# Reading mutations in a minibinder against a thioesterase

The starting design is a 77-residue minibinder modelled against a thioesterase from Betaproteobacteria. Its first strand pairs with a target strand, its first helix lies against a largely hydrophobic surface, and its second helix rests on a target helix.

Target: MTLPTDLDVNLHMNNGRYLTIADLSRLDLFIRTGMVGVMRKERWAPLITEHTMVYKKSLRLFQRYEVMMQLTHWDERHFHMTHQFLVGERVVAEGTSRGVIQGREGVVAPEAVLSRVRQERGLA

Starting binder: SEEFEVVLDFPADAPHDDVEAVVLFLLMFAPPSDRVRVVIRRWTNGGPGPGSELVREDEFRLDRDFDELLAFLTARQ

The predicted pose of the binder on its target:
Amino acid sequence: MTLPTDLDVNLHMNNGRYLTIADLSRLDLFIRTGMVGVMRKERWAPLITEHTMVYKKSLRLFQRYEVMMQLTHWDERHFHMTHQFLVGERVVAEGTSRGVIQGREGVVAPEAVLSRVRQERGLA
Amino acid sequence: SEEFEVVLDFPADAPHDDVEAVVLFLLMFAPPSDRVRVVIRRWTNGGPGPGSELVREDEFRLDRDFDELLAFLTARQ
Repeated sequence: MTLPTDLDVNLHMNNGRYLTIADLSRLDLFIRTGMVGVMRKERWAPLITEHTMVYKKSLRLFQRYEVMMQLTHWDERHFHMTHQFLVGERVVAEGTSRGVIQGREGVVAPEAVLSRVRQERGLA
Repeated sequence: SEEFEVVLDFPADAPHDDVEAVVLFLLMFAPPSDRVRVVIRRWTNGGPGPGSELVREDEFRLDRDFDELLAFLTARQ
């Protein structure tokens, strides 16, 4: 029987710094939309700087579950997200996190990140 | 890998370019997964809650609806 743990959640939250080959569809999407180019040129590295979790129910070993991630808001420095782990319609763990994008000269304000993405998409 | 759902809620009048940028941005934070589903919802009051109504919902599975999601993200509005 396996519980979602802080380690499992942390791996989900922090893995955005690695462009792993395990998600070929996402990589293909990022290539075609120009996001790989932007991330490389701007030297963007997403980082989760804080998270909290509440564990509600046990998971069985090898039980399938879904992870739902939502971006709830952003401010001058952080993107704020929620995460829920679900078995069917039942939330078995949930929490919040906040992250930043580090770039060439430090943390990039969320509106600047979004503006740069809009700029890239407008050139297409 | 795990099934992973990315849910984004917007005001009904959010510009498409903003929606596109946020979708692409949030996918940068999402962990690797073989099965990613992107759900984009528009609400009268910017999100679910009392007095808020769902105006539109778009759903894309990266492994099944890739061309549709790409077209959605590259559409000019």

All structures and binding changes here are computed, and none has been checked by experiment. Each step mutates the template, meaning the best binder so far.

## 1. Asp18Met and Ala21Ser

Problem: What do Asp18Met and Ala21Ser do in the first helix?

Solution: Together they are predicted to destabilize the complex. Asp18 forms a salt bridge with target Arg118, and Ala21 touches target Val117. Lost charge or added polarity could be responsible, but the variant cannot be placed reliably.

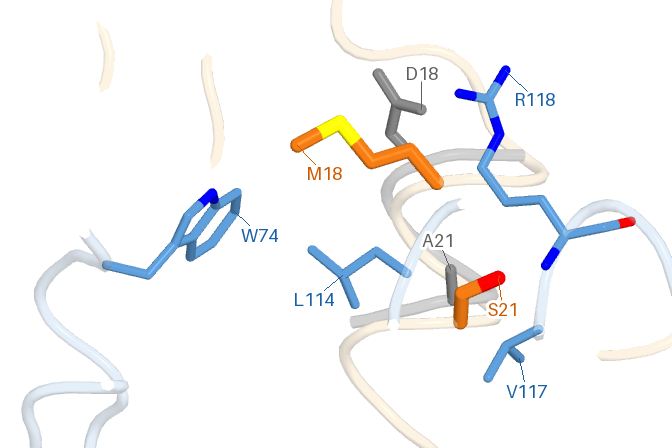
Asp18Met and Ala21Ser near target Val117 and Arg118, with old side chains gray, new ones orange and target residues blue. These views use one predicted model apiece and draw its polar contacts as dashes; the description keeps to bonds found in a majority of the models.

## 2. Asp9Leu

Problem: How does Asp9Leu fare in the first strand?

Solution: Predicted affinity falls. Asp9 hydrogen-bonds to target Gln70, which a leucine side chain cannot do. That may explain the loss, though the new binding geometry is uncertain.

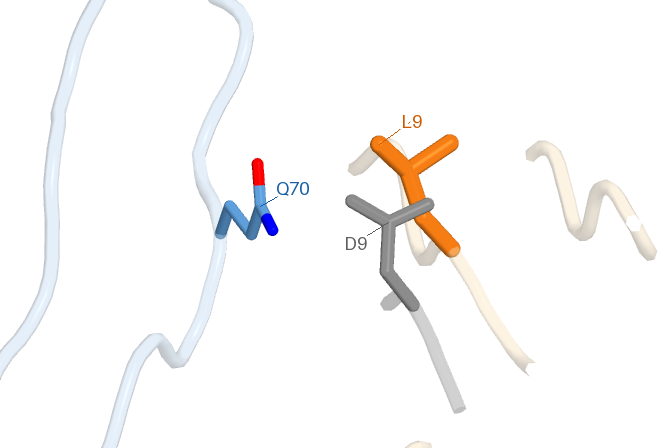
Asp9Leu beside target Gln70.

## 3. Phe66His

Problem: What follows from Phe66His in the second helix?

Solution: The mutation is predicted to be neutral. Phe66 lies against target Ser25, Asp28, Leu29 and Arg32. Histidine keeps the first two and hydrogen-bonds to Asp28, perhaps offsetting the lost packing.

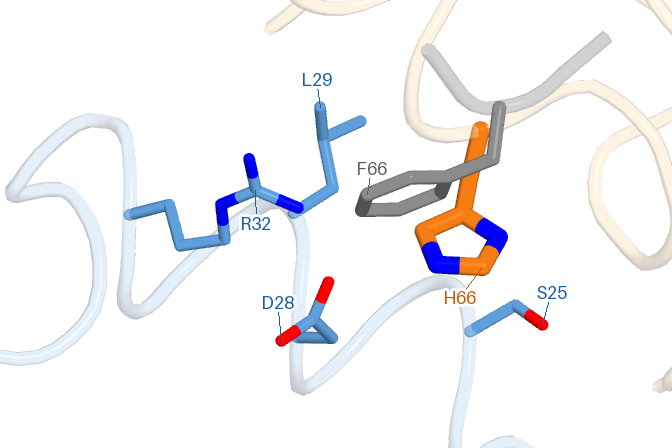
Phe66His with target Ser25, Asp28, Leu29 and Arg32.

## 4. Arg76Trp

Problem: What does Arg76Trp do near the binder's C-terminus?

Solution: It is predicted to be deleterious. Arg76 hydrogen-bonds to the backbone of target Ala124, which a rigid ring may struggle to reach. No dependable model of the variant is available to check this.

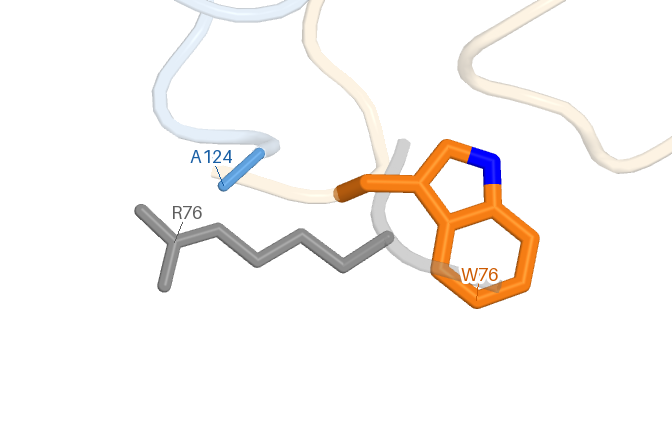
Arg76Trp beside target Ala124.

## 5. Ala21Tyr

Problem: How does the first helix respond to Ala21Tyr?

Solution: Predicted affinity falls. Ala21 sits against target Val117, where a large ring may not fit, although tyrosine's own placement remains unresolved.

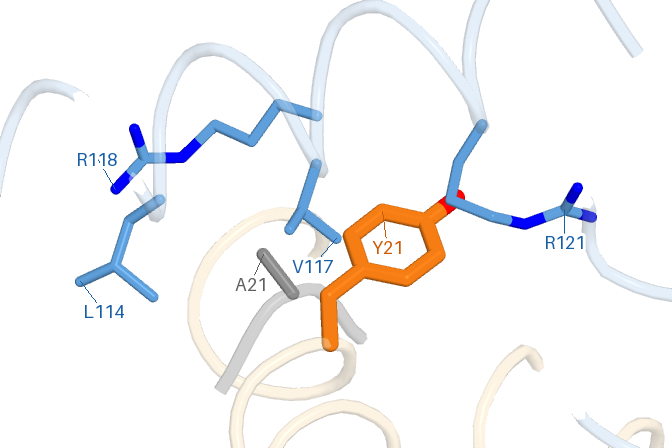
Ala21Tyr overlaid on the template's pose, near target Leu114, Val117, Arg118 and Arg121.

## 6. Glu3His

Problem: What is the effect of Glu3His, just before the first strand?

Solution: Predicted affinity holds steady. Histidine removes a like-charge pairing with target Glu66, keeps the backbone hydrogen bond to target Val67 and adds one to Tyr65. These apparent gains do not explain the flat result.

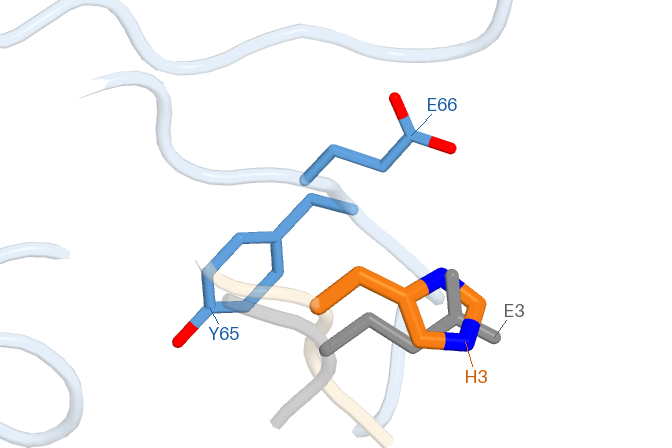
Glu3His with target Tyr65 and Glu66.

## 7. Glu20Ala

Problem: What happens with Glu20Ala in the first helix?

Solution: Predicted affinity rises, and this variant becomes the template. Alanine gives up a salt bridge to target Arg121 but still touches it. Binder Asp17 takes over the bridge and also contacts target Arg118, so it may be the better-placed partner.

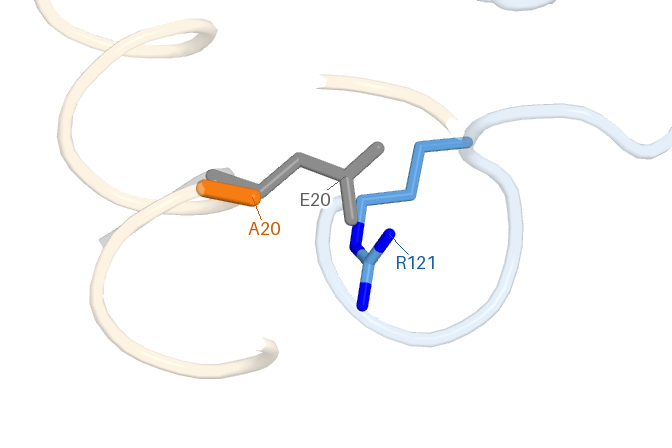
Glu20Ala beside target Arg121.

## 8. Asp17Met

Problem: How does Asp17Met fare in the same helix?

Solution: It is predicted to destabilize the complex. Aspartate's salt bridge with target Arg121 disappears, and methionine only grazes target Arg118, Arg121 and Gly122. Binder Arg76 also changes hydrogen-bond partners. This arginine-rich patch seems to prefer an acid at position 17.

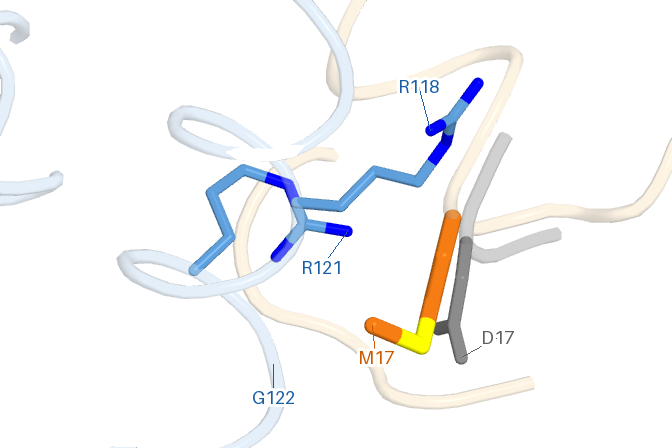
Asp17Met with target Arg118, Arg121 and Gly122.

## 9. Glu3Asp

Problem: What does shortening an acid through Glu3Asp do?

Solution: The change is predicted to be neutral. Aspartate gains a salt bridge with target Arg64 but, like glutamate, stays near negatively charged target Glu66. As in step 6, this side chain appears to matter little.

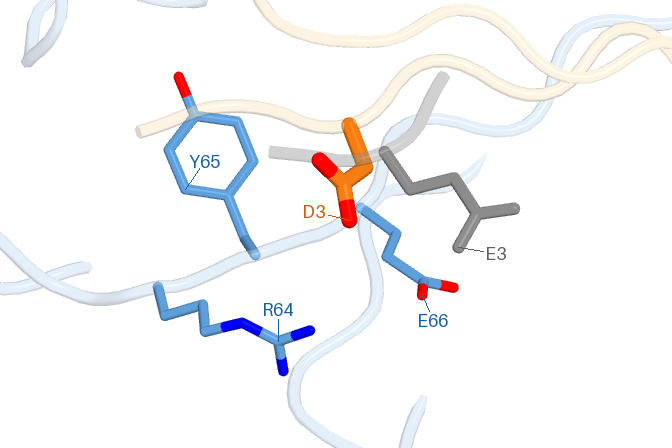
Glu3Asp with target Arg64, Tyr65 and Glu66.

## 10. Glu2Pro and Phe4Val

Problem: What do Glu2Pro and Phe4Val do where the first strand begins?

Solution: Predicted affinity rises sharply, and both enter the template. Proline keeps glutamate's contact with target Tyr65 and adds Val67. Phe4 lies against target Val67 and Met69, whereas valine only brushes Val67. Proline may stiffen the strand's entrance, or valine may relieve crowding, but their effects cannot be separated.

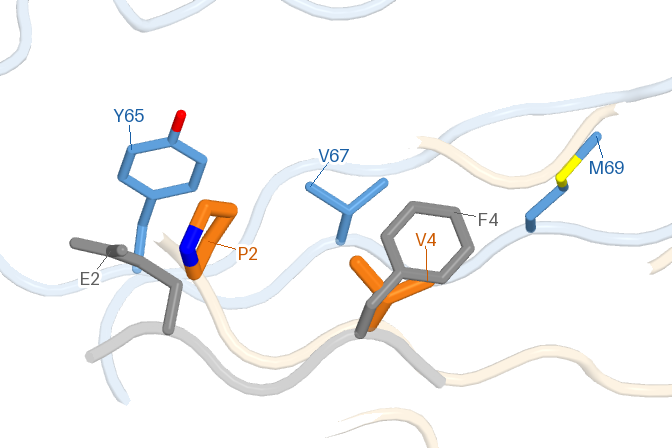
Glu2Pro and Phe4Val with target Tyr65, Val67 and Met69.

## 11. Leu26Ala

Problem: What follows from Leu26Ala in the first helix?

Solution: It is predicted to stabilize the complex and is carried forward. Leucine touches target Met69, Gln70, Leu71 and Met81, while alanine reaches only Leu71. However, binder Val7 gains a backbone hydrogen bond to target Gln70, and binder Leu8 meets target Leu71. Less bulk may let the strand settle closer.

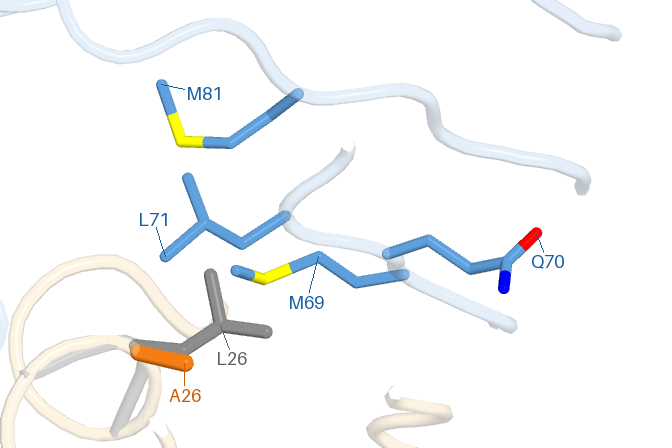
Leu26Ala with target Met69, Gln70, Leu71 and Met81.

## 12. Val4Leu and Leu70Pro

Problem: How do Val4Leu in the first strand and Leu70Pro in the second helix fare?

Solution: The pair is predicted to be deleterious. Leu4 meets target Val67 more fully, and Pro70 keeps leucine's contacts with target Leu29 and Arg32, but binder Asp17 loses packing against target Arg118 and Arg121. Proline may distort the helix, though neither mutation is tested alone.

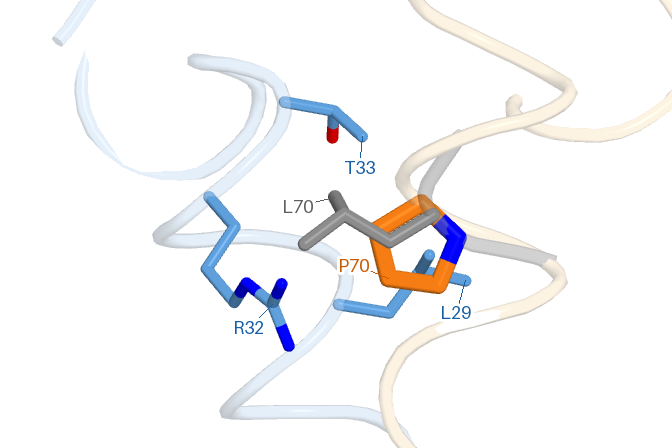
Leu70Pro with target Leu29, Arg32 and Thr33.

## 13. Phe25Val

Problem: What does Phe25Val do in the first helix?

Solution: It is predicted to be beneficial and joins the template. Valine retains target Leu71, Phe79 and Leu114 while giving up Ile101 and Val113. Binder Leu24 now reaches target Arg121, and binder Phe29 reaches target Val100, suggesting that a smaller hydrophobic group seats the helix better.

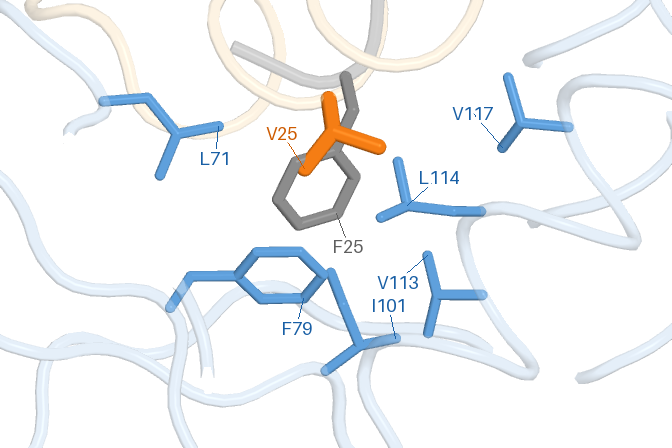
Phe25Val with target Leu71, Phe79, Ile101, Val113 and Leu114.

## 14. Val7Ala and Pro32Ile

Problem: What comes of Val7Ala in the first strand plus Pro32Ile in a loop?

Solution: Predicted affinity is essentially unchanged. Alanine loses packing against target Met68 and Gln70 but keeps its backbone pairing with Met69. Isoleucine retains proline's contact with target Asn14 and adds Asn10 and Met13. Loss and gain may cancel.

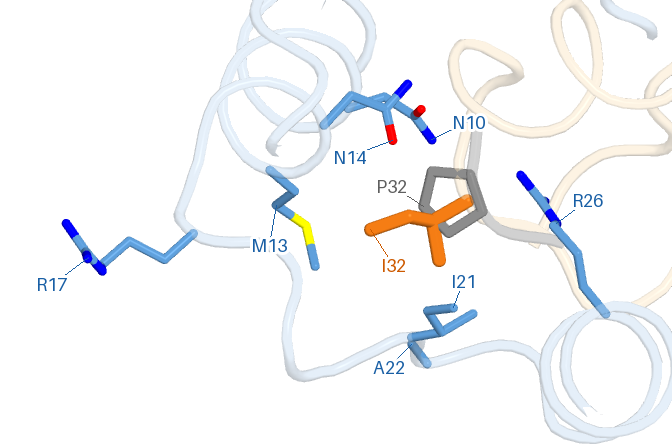
Pro32Ile near target Asn10, Met13 and Asn14.

## 15. Glu5Thr and Phe66Asn

Problem: How do Glu5Thr in the first strand and Phe66Asn in the second helix combine?

Solution: They are predicted to be neutral together. Threonine loses contact with target Met68 but preserves the strand pairing. Asparagine merely skims phenylalanine's patch, while binder Asp67 gains a possibly compensating salt bridge with target Arg32.

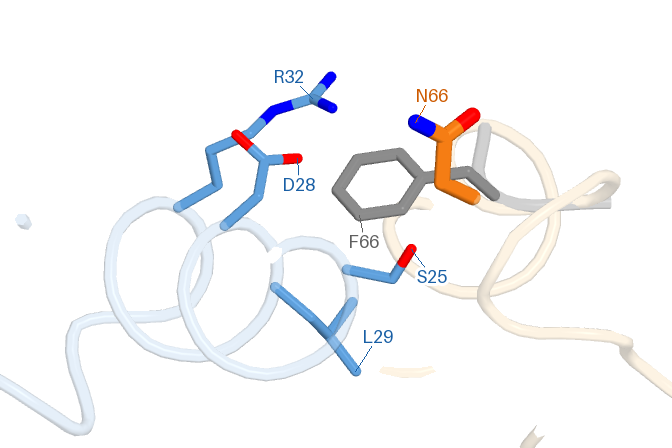
Phe66Asn with target Ser25, Asp28, Leu29 and Arg32.

## 16. Pro2Asp and Phe29Trp

Problem: What do Pro2Asp near the N-terminus and Phe29Trp in the first helix do?

Solution: Predicted affinity stays level. Aspartate trades proline's packing for a backbone hydrogen bond with target Tyr65. Tryptophan occupies phenylalanine's pocket, keeping target Pro46, Ile48, Phe79, Met81, Gly99 and Ile101 but losing Val100. Proline thus seems dispensable, at least in this combination.

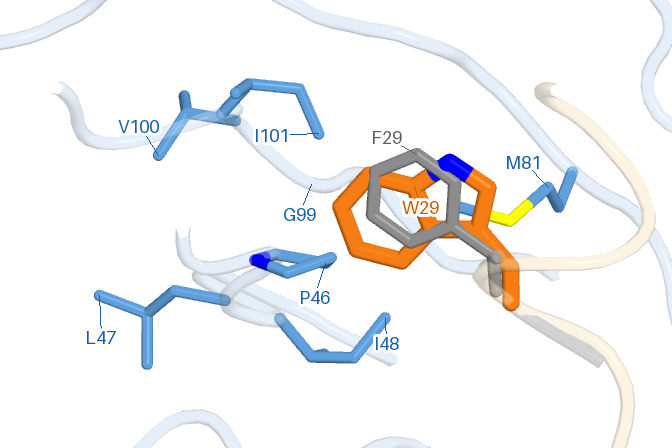
Phe29Trp among target Pro46, Ile48, Met81 and Ile101.

## 17. Phe29Leu

Problem: What is the effect of Phe29Leu at that same helix position?

Solution: It is predicted to be neutral. Of the pocket residues, leucine keeps only target Pro46, Phe79 and Met81. Its neighbours may compensate, as binder Met28 reaches target Pro46 and binder Ala30 reaches target Met69.

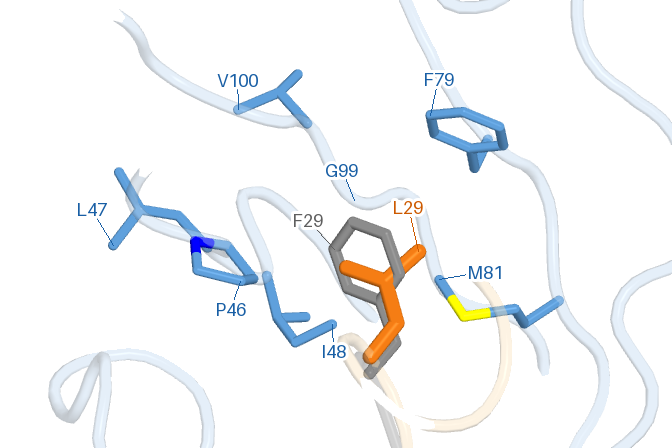
Phe29Leu among target Pro46, Ile48, Phe79 and Met81.

## 18. Phe66Asn

Problem: How does Phe66Asn fare alone?

Solution: Predicted affinity hardly moves. Hydrogen bonds to target Arg32 and the backbone of target Ser25 replace the ring's packing, and binder Asp67 again pairs with Arg32. As with histidine, polar contacts seem an adequate substitute on this partly charged surface.

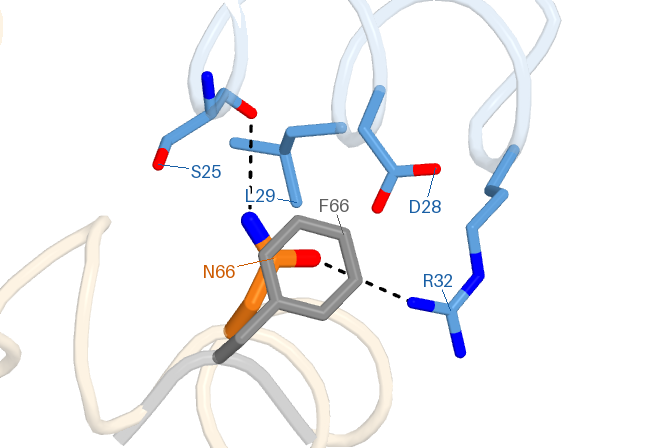
Phe66Asn beside target Ser25, Asp28, Leu29 and Arg32.

## 19. Pro32Asp

Problem: What does Pro32Asp do in the loop after the first helix?

Solution: The complex is predicted to be about as stable as before. Proline touches target Asn14, whereas aspartate forms a salt bridge with target Arg17 but approaches target Asp23. Attraction and repulsion may balance.

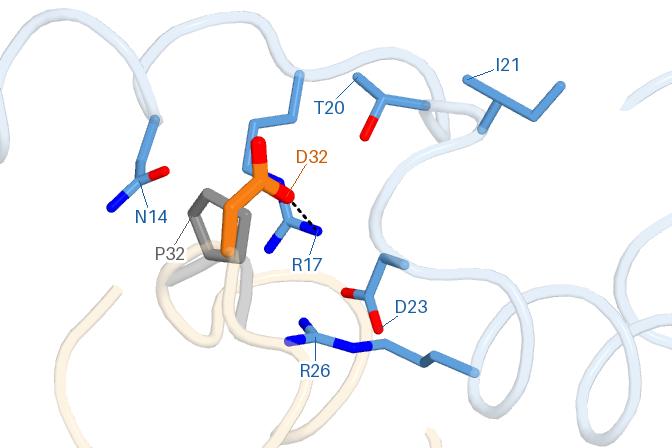
Pro32Asp with target Asn14, Arg17 and Asp23.

## The best design

The template from step 13 is the best overall. It carries Glu2Pro, Phe4Val, Glu20Ala, Phe25Val and Leu26Ala, and its predicted binding is far better than the starting design's, with a confidently modelled interface.

Final binder: SPEVEVVLDFPADAPHDDVAAVVLVALMFAPPSDRVRVVIRRWTNGGPGPGSELVREDEFRLDRDFDELLAFLTARQ

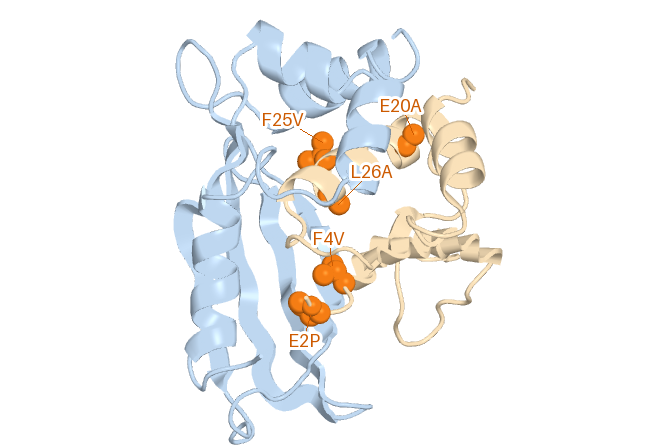
The final complex, with the target pale blue, the binder pale orange and side chains that differ from the start as orange spheres.

## What this target wants

The predictions favor a strand whose backbone, at binder positions 3, 5 and 7, pairs with target Val67 and Met69. They also favor the combination of Pro2 and Val4 at its start.

On the first helix, binder Leu24, Met28 and Phe29 supply broad hydrophobic packing, and position 29 also accepts leucine or, alongside Pro2Asp, tryptophan. Small nonpolar residues are preferred at 20, 21, 25 and 26, even where larger ones touch more of the target.

Around this core, the models favor acids at binder positions 17 and 18 facing target Arg121 and Arg118, Asp9 bonding to target Gln70, and Arg76 reaching the target's C-terminal backbone. On the second helix, Leu70 covers target Leu29, while position 66 can be aromatic or polar.

The changes to avoid, by these predictions, are hydrophobic replacements at 9, 17 and 76 and a bulky ring at 21. Methionine at 18 and proline at 70 are also suspect, though each appears only alongside another mutation.